The starting design is a nanobody that sits with all three CDR loops against its target, the AraC effector-binding domain-containing protein from Serinicoccus. Every structure and binding outcome here is computed rather than measured, and numbering runs sequentially along each chain.

Target sequence: MTEHAPALVTVDPRHAAVVSGLGLPAEEVRSFFDSAFRTLHRQLESQHLTPAGPAFAWFLGPPGDTTDVQVGHEIDLSFVPTAPVDTLQLPGGQAAQLVHEGSYDDLGRSWQRLVDWVRSQGLDSGGGLLEEYLTEPGPDVDPDTVRTRLSWFVTRQE

Starting nanobody: QVQLVESGGGLVQAGGSLRLSCAASGFELFFAHSYWYRQAPGKEREWVAAIKSMNRGIEYADSVKGRFTISRDNAKNTVYLQMNSLKPEDTAVYYCYVDTTGEYWGQGTQVTVSA

Here is the predicted structure of the unmutated complex.
């Protein structure tokens, strides 16, 4: 369930640690997320570091039959990655943004609303898709209260 | 505006194969949960397979695991059900069901498997 109307925002670039999954078939995506975050959290803990921001998934390119994704956290500049963890700079720029409140099973509804909104605004959406998981996971977290920030990076055609 | 059109049903002998298609318009299937259901005469509609939005998973009913494969072609905005090793008990009307900004059903396609 969506709490907010879509909006166009300007975001800053961010330093992040990620694990990349390329060409993932649908049945492997969930296990990739679980394994990737487990690996990343182990490396952060071993360096006595904590994430500098929420967990995210950065989807490369347009939606397709397979998934190209980088999952990670914003991190302190002191973090030293070890494979399969790498670092990158999440882009800055303009993004169409919407906060989804509700179960992860319903994220697609909010993404479709955001896509429809971008088209209604006449924006070119050639950029990537970012999901930021704003609610910390826990066994007793009510799925209806989970918040996820969706960002679709856009450009204006002149 | 939302439309779902199933096709690919027909009559086939046991052990044969069919491929069902569900062509969607008015929304993007990538962002939708897509399902196949089936209903045999005199029985309740039952779930067969699911492909989750955004490639977040694929699930099958126990009765079809290893024989049926669900897939999605996002460029064609179409969901498929590949049905192999068909049995007479697979005879049913097969329905495409999609959960996106609302819940939508196709009109169904008949699959008949003869002994």
């Amino acid at each position: 369930m969506t709490e907010h109307a879509p909006a166009l925002v300007t975001v800053d670039p961010r330093h992040a640690a990620v694990v990349s999954g390329l060409g993932l078939p649908a049945e492997e995506v969930r296990s990739f997320f679980d394994s990737a975050f487990r690996t990343l959290h182990r490396q952060l803990e071993s360096q006595h570091l904590t994430p500098a921001g929420p967990a995210f998934a950065w989807f490369l390119g347009p939606p397709g039959d397979t998934t190209d994704v980088q999952v990670g956290h914003e991190i302190d500049l002191s973090f030293v990655p070890t494979a399969p963890v790498d670092t990158l700079q999440l882009p800055g720029g303009q993004a169409a943004q919407l906060v989804h409140e509700g179960s992860y099973d319903d994220l697609g509804r909010s993404w479709q609303r955001l896509v429809d909104w971008v088209r209604s605004q006449g924006l070119d959406s050639g950029g990537g898709l970012l999901e930021e998981y704003l609610t910390e996971p826990g066994p007793d977290v009510d799925p209806d209260t989970v918040r996820t920030r969706l960002s679709w990076f856009v450009t204006r055609q002149e | 505006q939302v439309q779902l059109v199933e096709s690919g049903g027909g009559l086939v002998q046991a052990g044969g194969s069919l491929r069902l298609s569900c062509a969607a318009s008015g929304f993007e299937l990538f962002f939708a949960h897509s399902y196949w259901y089936r209903q045999a005469p005199g029985k309740e509609r039952e779930w067969v397979a699911a492909i989750k939005s955004m490639n977040r998973g694929i699930e099958y009913a126990d009765s079809v695991k290893g024989r049926f494969t669900i897939s999605r072609d996002n460029a064609k905005n179409t969901v498929y059900l590949q049905m192999n090793s068909l049995k007479p008990e697979d005879t049913a009307v097969y329905y495409c069901y999609v959960d996106t900004t609302g819940e939508y059903w196709g009109q169904g396609t008949q699959v008949t498997v003869s002994a």

In CDR1, F31 lies against the target helix bearing G108, W111 and V115, while E28 pairs with target R119. In CDR2, M54 rests on target F59 and W111, N55 hydrogen-bonds to the loop at G64 and to T67, and R56 pairs with target E131. CDR3 meets target R109 through D99 and T100. All substitutions are in the binder, each variant being built on the best design so far.

With H to N at position 33 and G to A at position 57, is predicted binding stronger or weaker? Stronger, and both substitutions are kept. In CDR1, N33 retains the histidine's hydrogen bond to the backbone of target D105 without pressing against that residue, and binder K52 gains a salt bridge to D105. In CDR2, A57 makes no lasting contact. The smaller residue at 33 may make room for the new ion pair, but neither substitution can take sole credit.

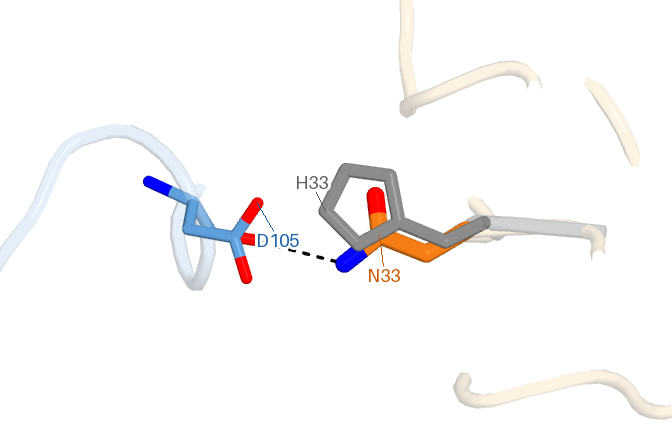
H to N at position 33 beside target D105, with the old side chain gray, the new one orange and target residues blue. Here and below, any dashes link polar atoms that lie close in one sampled model; the discussion ignores those that don't recur across predictions.

What does D to T at position 99 do to predicted affinity? Nothing discernible, so D99 stays. This CDR3 aspartate forms a salt bridge with target R109 but also lies near the negative D106. Threonine engages neither, and binder T100 loses its backbone hydrogen bond to R109. Lost attraction and relieved repulsion may roughly cancel.

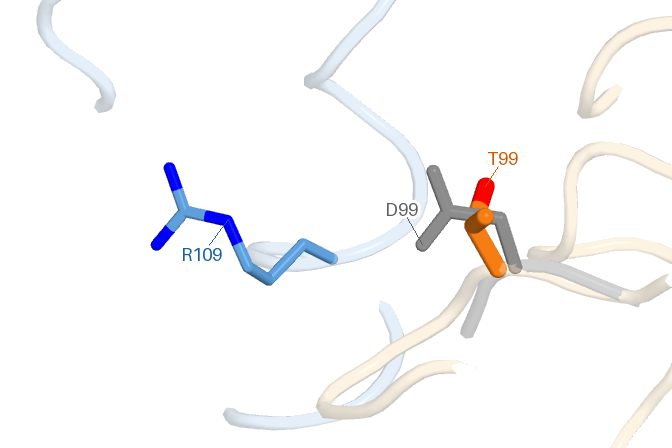
D to T at position 99, with target R109.

Does M to P at position 54 disrupt or promote association in the model? It disrupts it severely, and M54 stays. The methionine in CDR2 lies against target F59 and W111, whereas the proline variant has no reliable modelled placement. Proline probably cannot reach across this hydrophobic surface, and its ring may distort the loop.

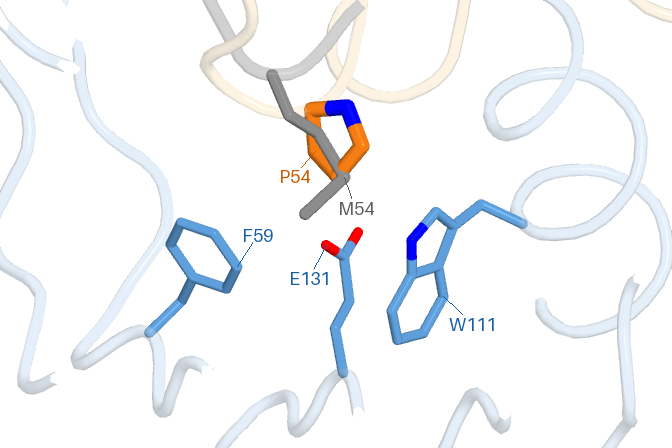
M to P at position 54, with target F59, W111 and E131.

Is a variant with N to F at position 33 and N to K at position 55 predicted to outperform the best design so far? No, it falls far short and is dropped. N33 hydrogen-bonds to the backbone of target D105, while N55 touches target A26 and V29 and hydrogen-bonds to T67. With both replaced, the model cannot settle on a bound arrangement. Either larger side chain could be crowding a site suited to a compact amide.

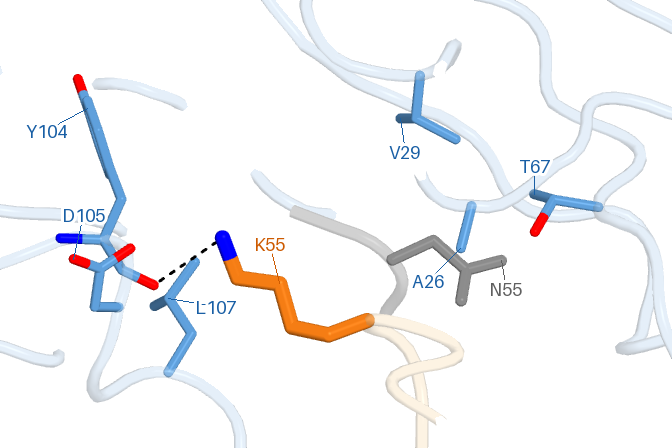
N to K at position 55, with target A26, V29, T67 and D105.

How does a variant with I to M at position 58 and G to Y at position 102 stack up on predicted binding? Far behind, so neither is kept. M58 in CDR2 touches target A26 and E27 just as isoleucine does, and position 102 in CDR3 has no persistent contact before or after. The contacts do not explain this loss.

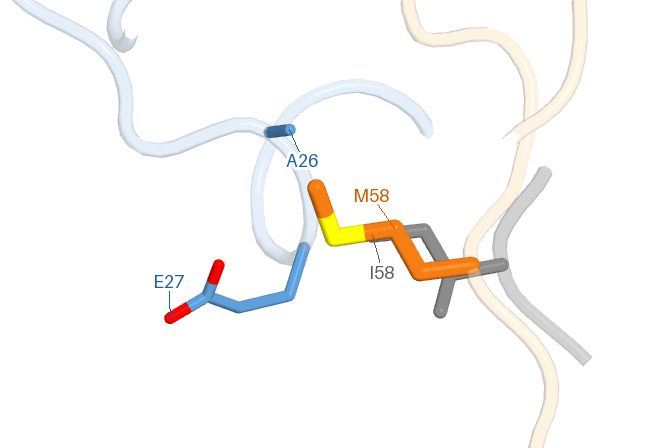
I to M at position 58, with target A26 and E27.

Is predicted binding stronger or weaker with E to D at position 103? Neither; it is about equal, and E103 remains. The CDR3 glutamate only grazes target R109, while aspartate forms a salt bridge with it. Binder D99 already pairs with that arginine, so another acidic partner may add little.

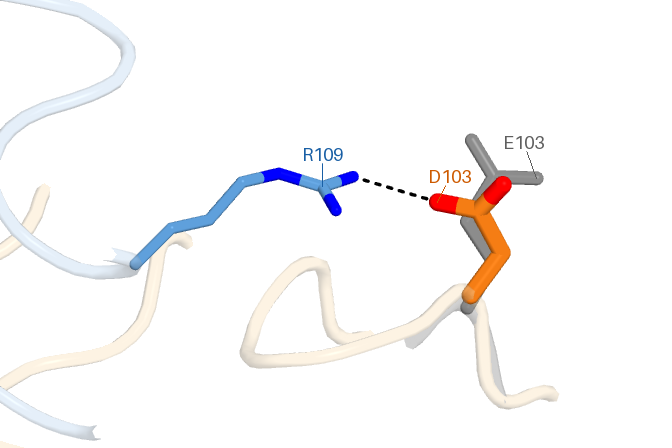
E to D at position 103, with target R109.

How do E to D at position 28 and F to P at position 31 affect predicted affinity? There is no clear effect, and the pair is set aside. D28 preserves the salt bridge to target R119 and the backbone hydrogen bond to Q112, and also touches V115. P31 still meets target W111 and V115 and adds Q112, but lacks phenylalanine's contacts with G108 and L129. Neighboring CDR1 residues find new packing while binder K52 loses its salt bridge, so gains and losses may offset each other.

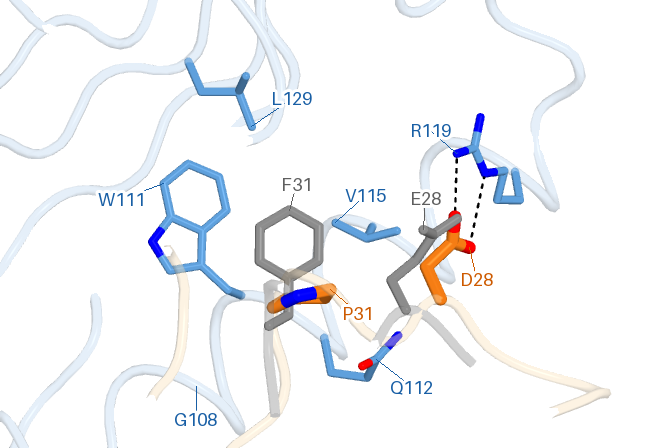
F to P at position 31 and E to D at position 28, with target W111, Q112, V115 and R119.

Is N to Y at position 33 expected to disrupt or promote association? It disrupts it badly, so N33 is retained. The asparagine hydrogen-bonds to the backbone of target D105, but with tyrosine no trustworthy complex emerges. Histidine and asparagine both fit here, while the phenylalanine and tyrosine variants both lose their placement, suggesting too little room for a six-membered ring.

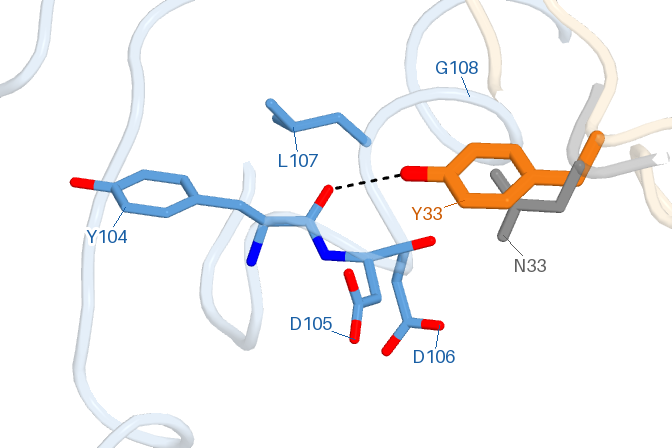
N to Y at position 33, with target Y104, D105 and D106.

Does E to D at position 28, on its own, outperform the best design so far in predicted binding? Yes, and it is carried forward. D28 keeps glutamate's salt bridge to target R119 and backbone hydrogen bond to Q112, and adds packing and further hydrogen bonding with Q112. Elsewhere, binder E59 pairs with target R30. The shorter side chain seems to fit the helix more snugly, despite lying near the negative target D116. This suggests that proline at 31 cancels the benefit in the earlier pairing.

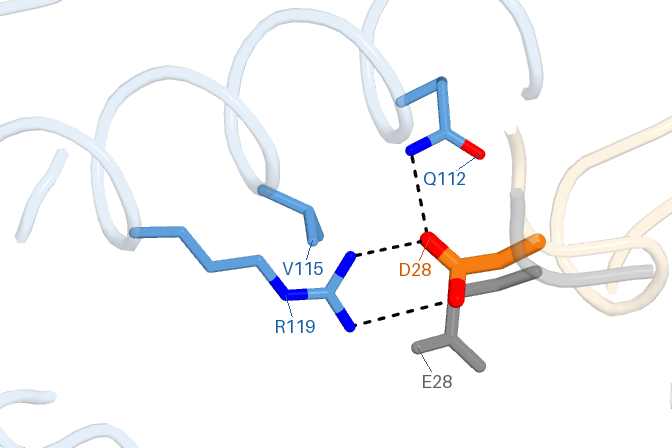
E to D at position 28, with target Q112, V115 and R119.

Where does a variant with F to L at position 31 and D to Y at position 99 stand on predicted binding? Far behind the best design so far, which is unchanged. L31 touches target W111, Q112 and V115 but misses G108 and L129. Y99 trades the salt bridge with target R109 for packing against it and hydrogen bonds to R109 and D106. Leucine may underfill its site, but proline has the same contacts in a variant that holds level, so the bulky tyrosine could also be responsible.

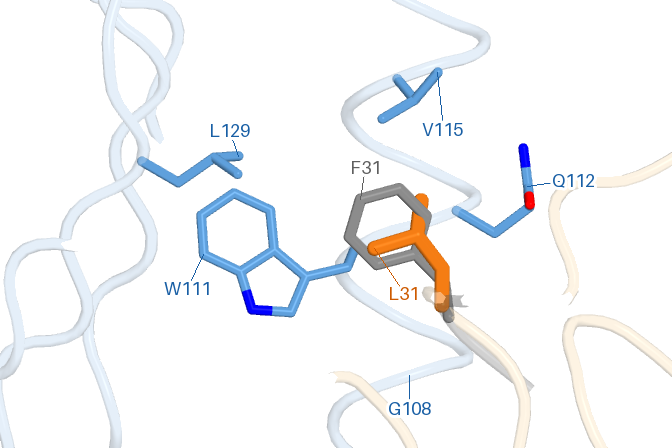
F to L at position 31, with target G108, W111, V115 and L129.

Do N to R at position 55 and S in place of R at position 56 make predicted binding stronger or weaker? Much weaker, and both are discarded. R55 takes over the salt bridge to target E131 and hydrogen-bonds to Y133, abandoning asparagine's contacts with A26 and T67. S56 loses the original arginine's hold on target E131 and L107 and merely brushes A26. Moving the positive charge along CDR2 apparently cannot replace the original arrangement.

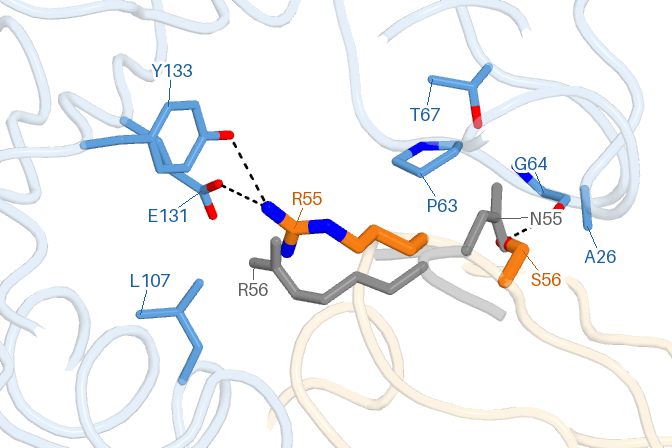
N to R at position 55 and R to S at position 56, with target A26, T67, L107, E131 and Y133.

What happens to predicted affinity with K to Y at position 52 and N to K at position 55? It drops sharply, so neither is adopted. Y52 gives up lysine's salt bridge to target D105 and finds no stable partner. K55 still touches target A26 and hydrogen-bonds to the backbone of G64 and D65, but the bond to T67 is gone. Either loss could matter.

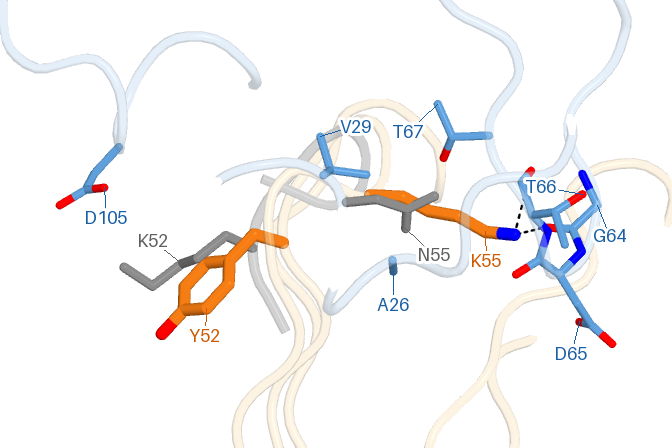
N to K at position 55 and K to Y at position 52, with target G64, D65, T67 and D105.

Does F to V at position 30 disrupt or promote modelled association? It promotes it, and V30 joins the best design so far. Phenylalanine at this CDR1 position touches target P63, whereas valine nestles against both P62 and P63. Binder F31 now also reaches target Q112 and W152, and binder M54 exchanges W111 for P63. The smaller side chain probably lets the loop settle closer, outweighing the loss of the salt bridge between binder E59 and target R30.

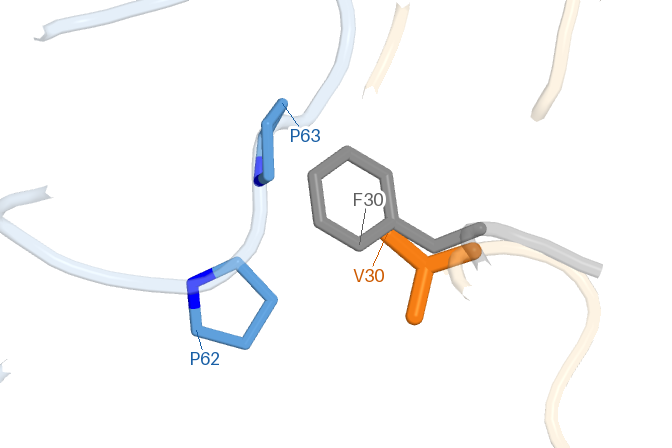
F to V at position 30, with target P62 and P63.

Is E to S at position 103 predicted to outperform the best design so far? No, performance is on par, and E103 stays. Serine loses glutamate's marginal contact with target R109, while binder T101 comes to rest on Q112. Since aspartate also makes little difference, this position appears peripheral.

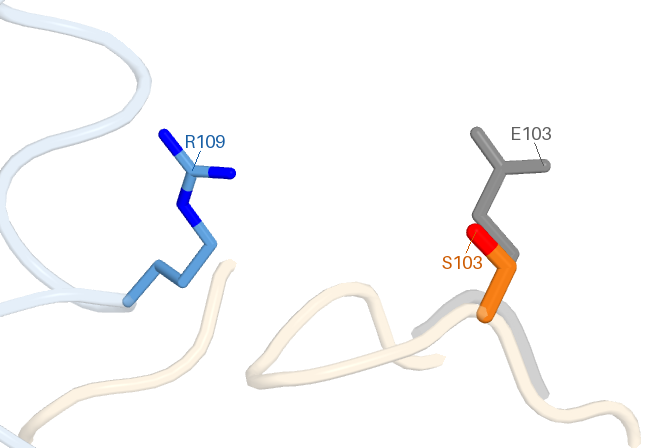
E to S at position 103, with target R109.

How does a variant with F to T at position 31 and I to R at position 58 compare on predicted binding? It trails by a wide margin and is not kept. F31 fills a largely hydrophobic site formed by target G108, W111, Q112, V115, L129 and W152, and I58 rests on target A26. The variant cannot be placed with confidence. A small polar residue in that site, or a charge against the alanine, could each be costly.

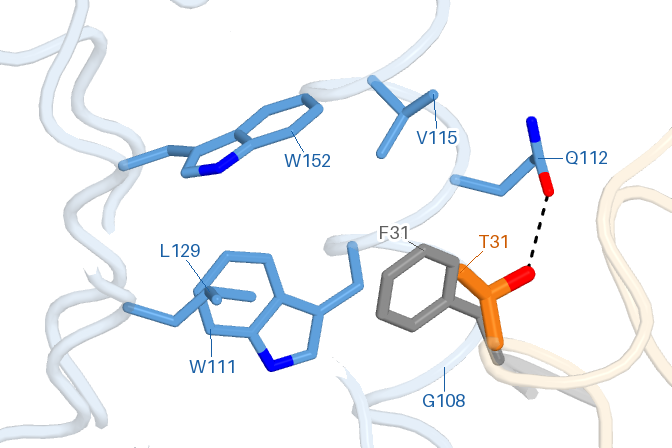
F to T at position 31, with target W111, V115, L129 and W152.

With N to L at position 55, is predicted binding stronger or weaker? Much weaker, so N55 remains. Asparagine hydrogen-bonds to target T67 and the backbone of G64. Leucine is similar in size and lies against target V29, F59, T67 and V69, but its side chain cannot hydrogen-bond. Binder R72 also loses its bond to the backbone of target P63. The lysine and arginine variants likewise fare poorly, so the site appears to need a short polar group that can bond to T67.

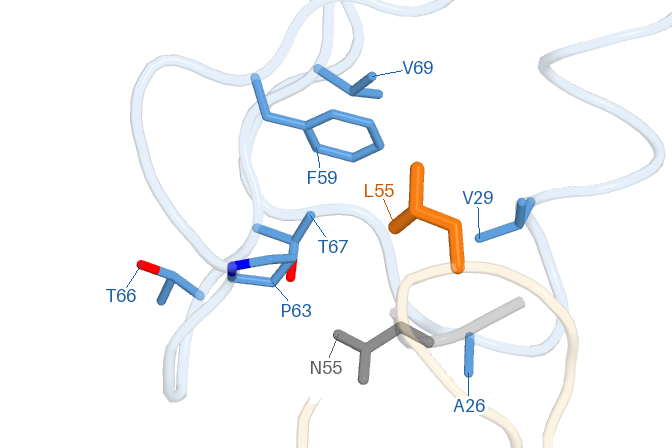
N to L at position 55, with target V29, F59, T67 and V69.

What is the predicted effect on affinity of V to F at position 30 and A to G at position 57? A large decrease, and neither reversion is kept. F30 touches target P63 but loses P62, and binder F31 withdraws from Q112 and W152, undoing the packing gained with valine. Position 57 barely meets the target either way. Glycine may add to the loss by loosening CDR2, though the contacts cannot show this.

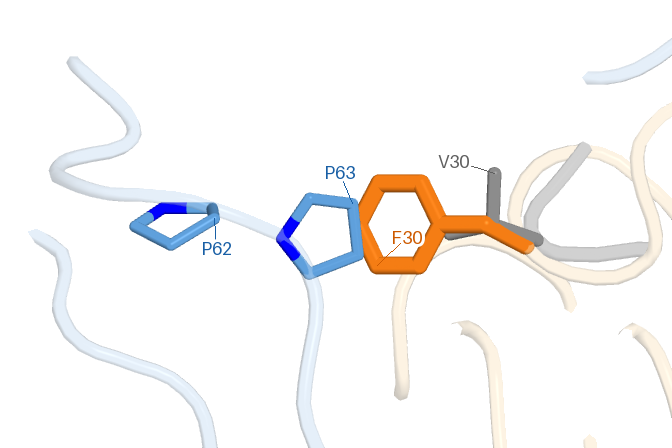
V to F at position 30, with target P62 and P63.

The best design overall carries E to D at position 28, F to V at position 30, H to N at position 33 and G to A at position 57. It is predicted to bind far better than the start, with a confidently modelled interface.

Final nanobody: QVQLVESGGGLVQAGGSLRLSCAASGFDLVFANSYWYRQAPGKEREWVAAIKSMNRAIEYADSVKGRFTISRDNAKNTVYLQMNSLKPEDTAVYYCYVDTTGEYWGQGTQVTVSA

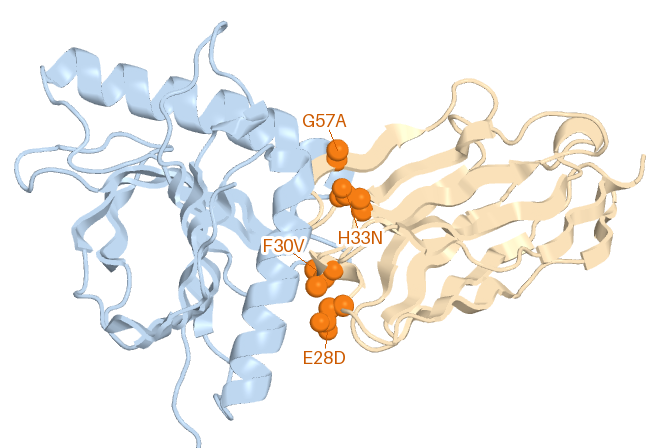
The final complex, with the target pale blue, the binder pale orange and side chains that differ from the start as orange spheres.

Against this target, the predictions favor a hydrophobic core: binder F31 in the site around target W111, V115, L129 and W152, a flexible methionine at 54 against target F59, and a compact valine at 30 against target P62 and P63. Around it they favor short polar side chains, with D28 meeting target Q112 and R119, N33 the backbone of D105, and N55 both G64 and T67. Binder K52 and R56 complement the acidic target D105 and E131, though neither is tested alone.

Adding or removing salt bridges to target R109 at binder positions 99 and 103 makes little predicted difference. The predictions argue against large aromatic rings at 30 or 33, proline at 54, and hydrophobic or long charged side chains at 55, and, less certainly, against shrinking F31.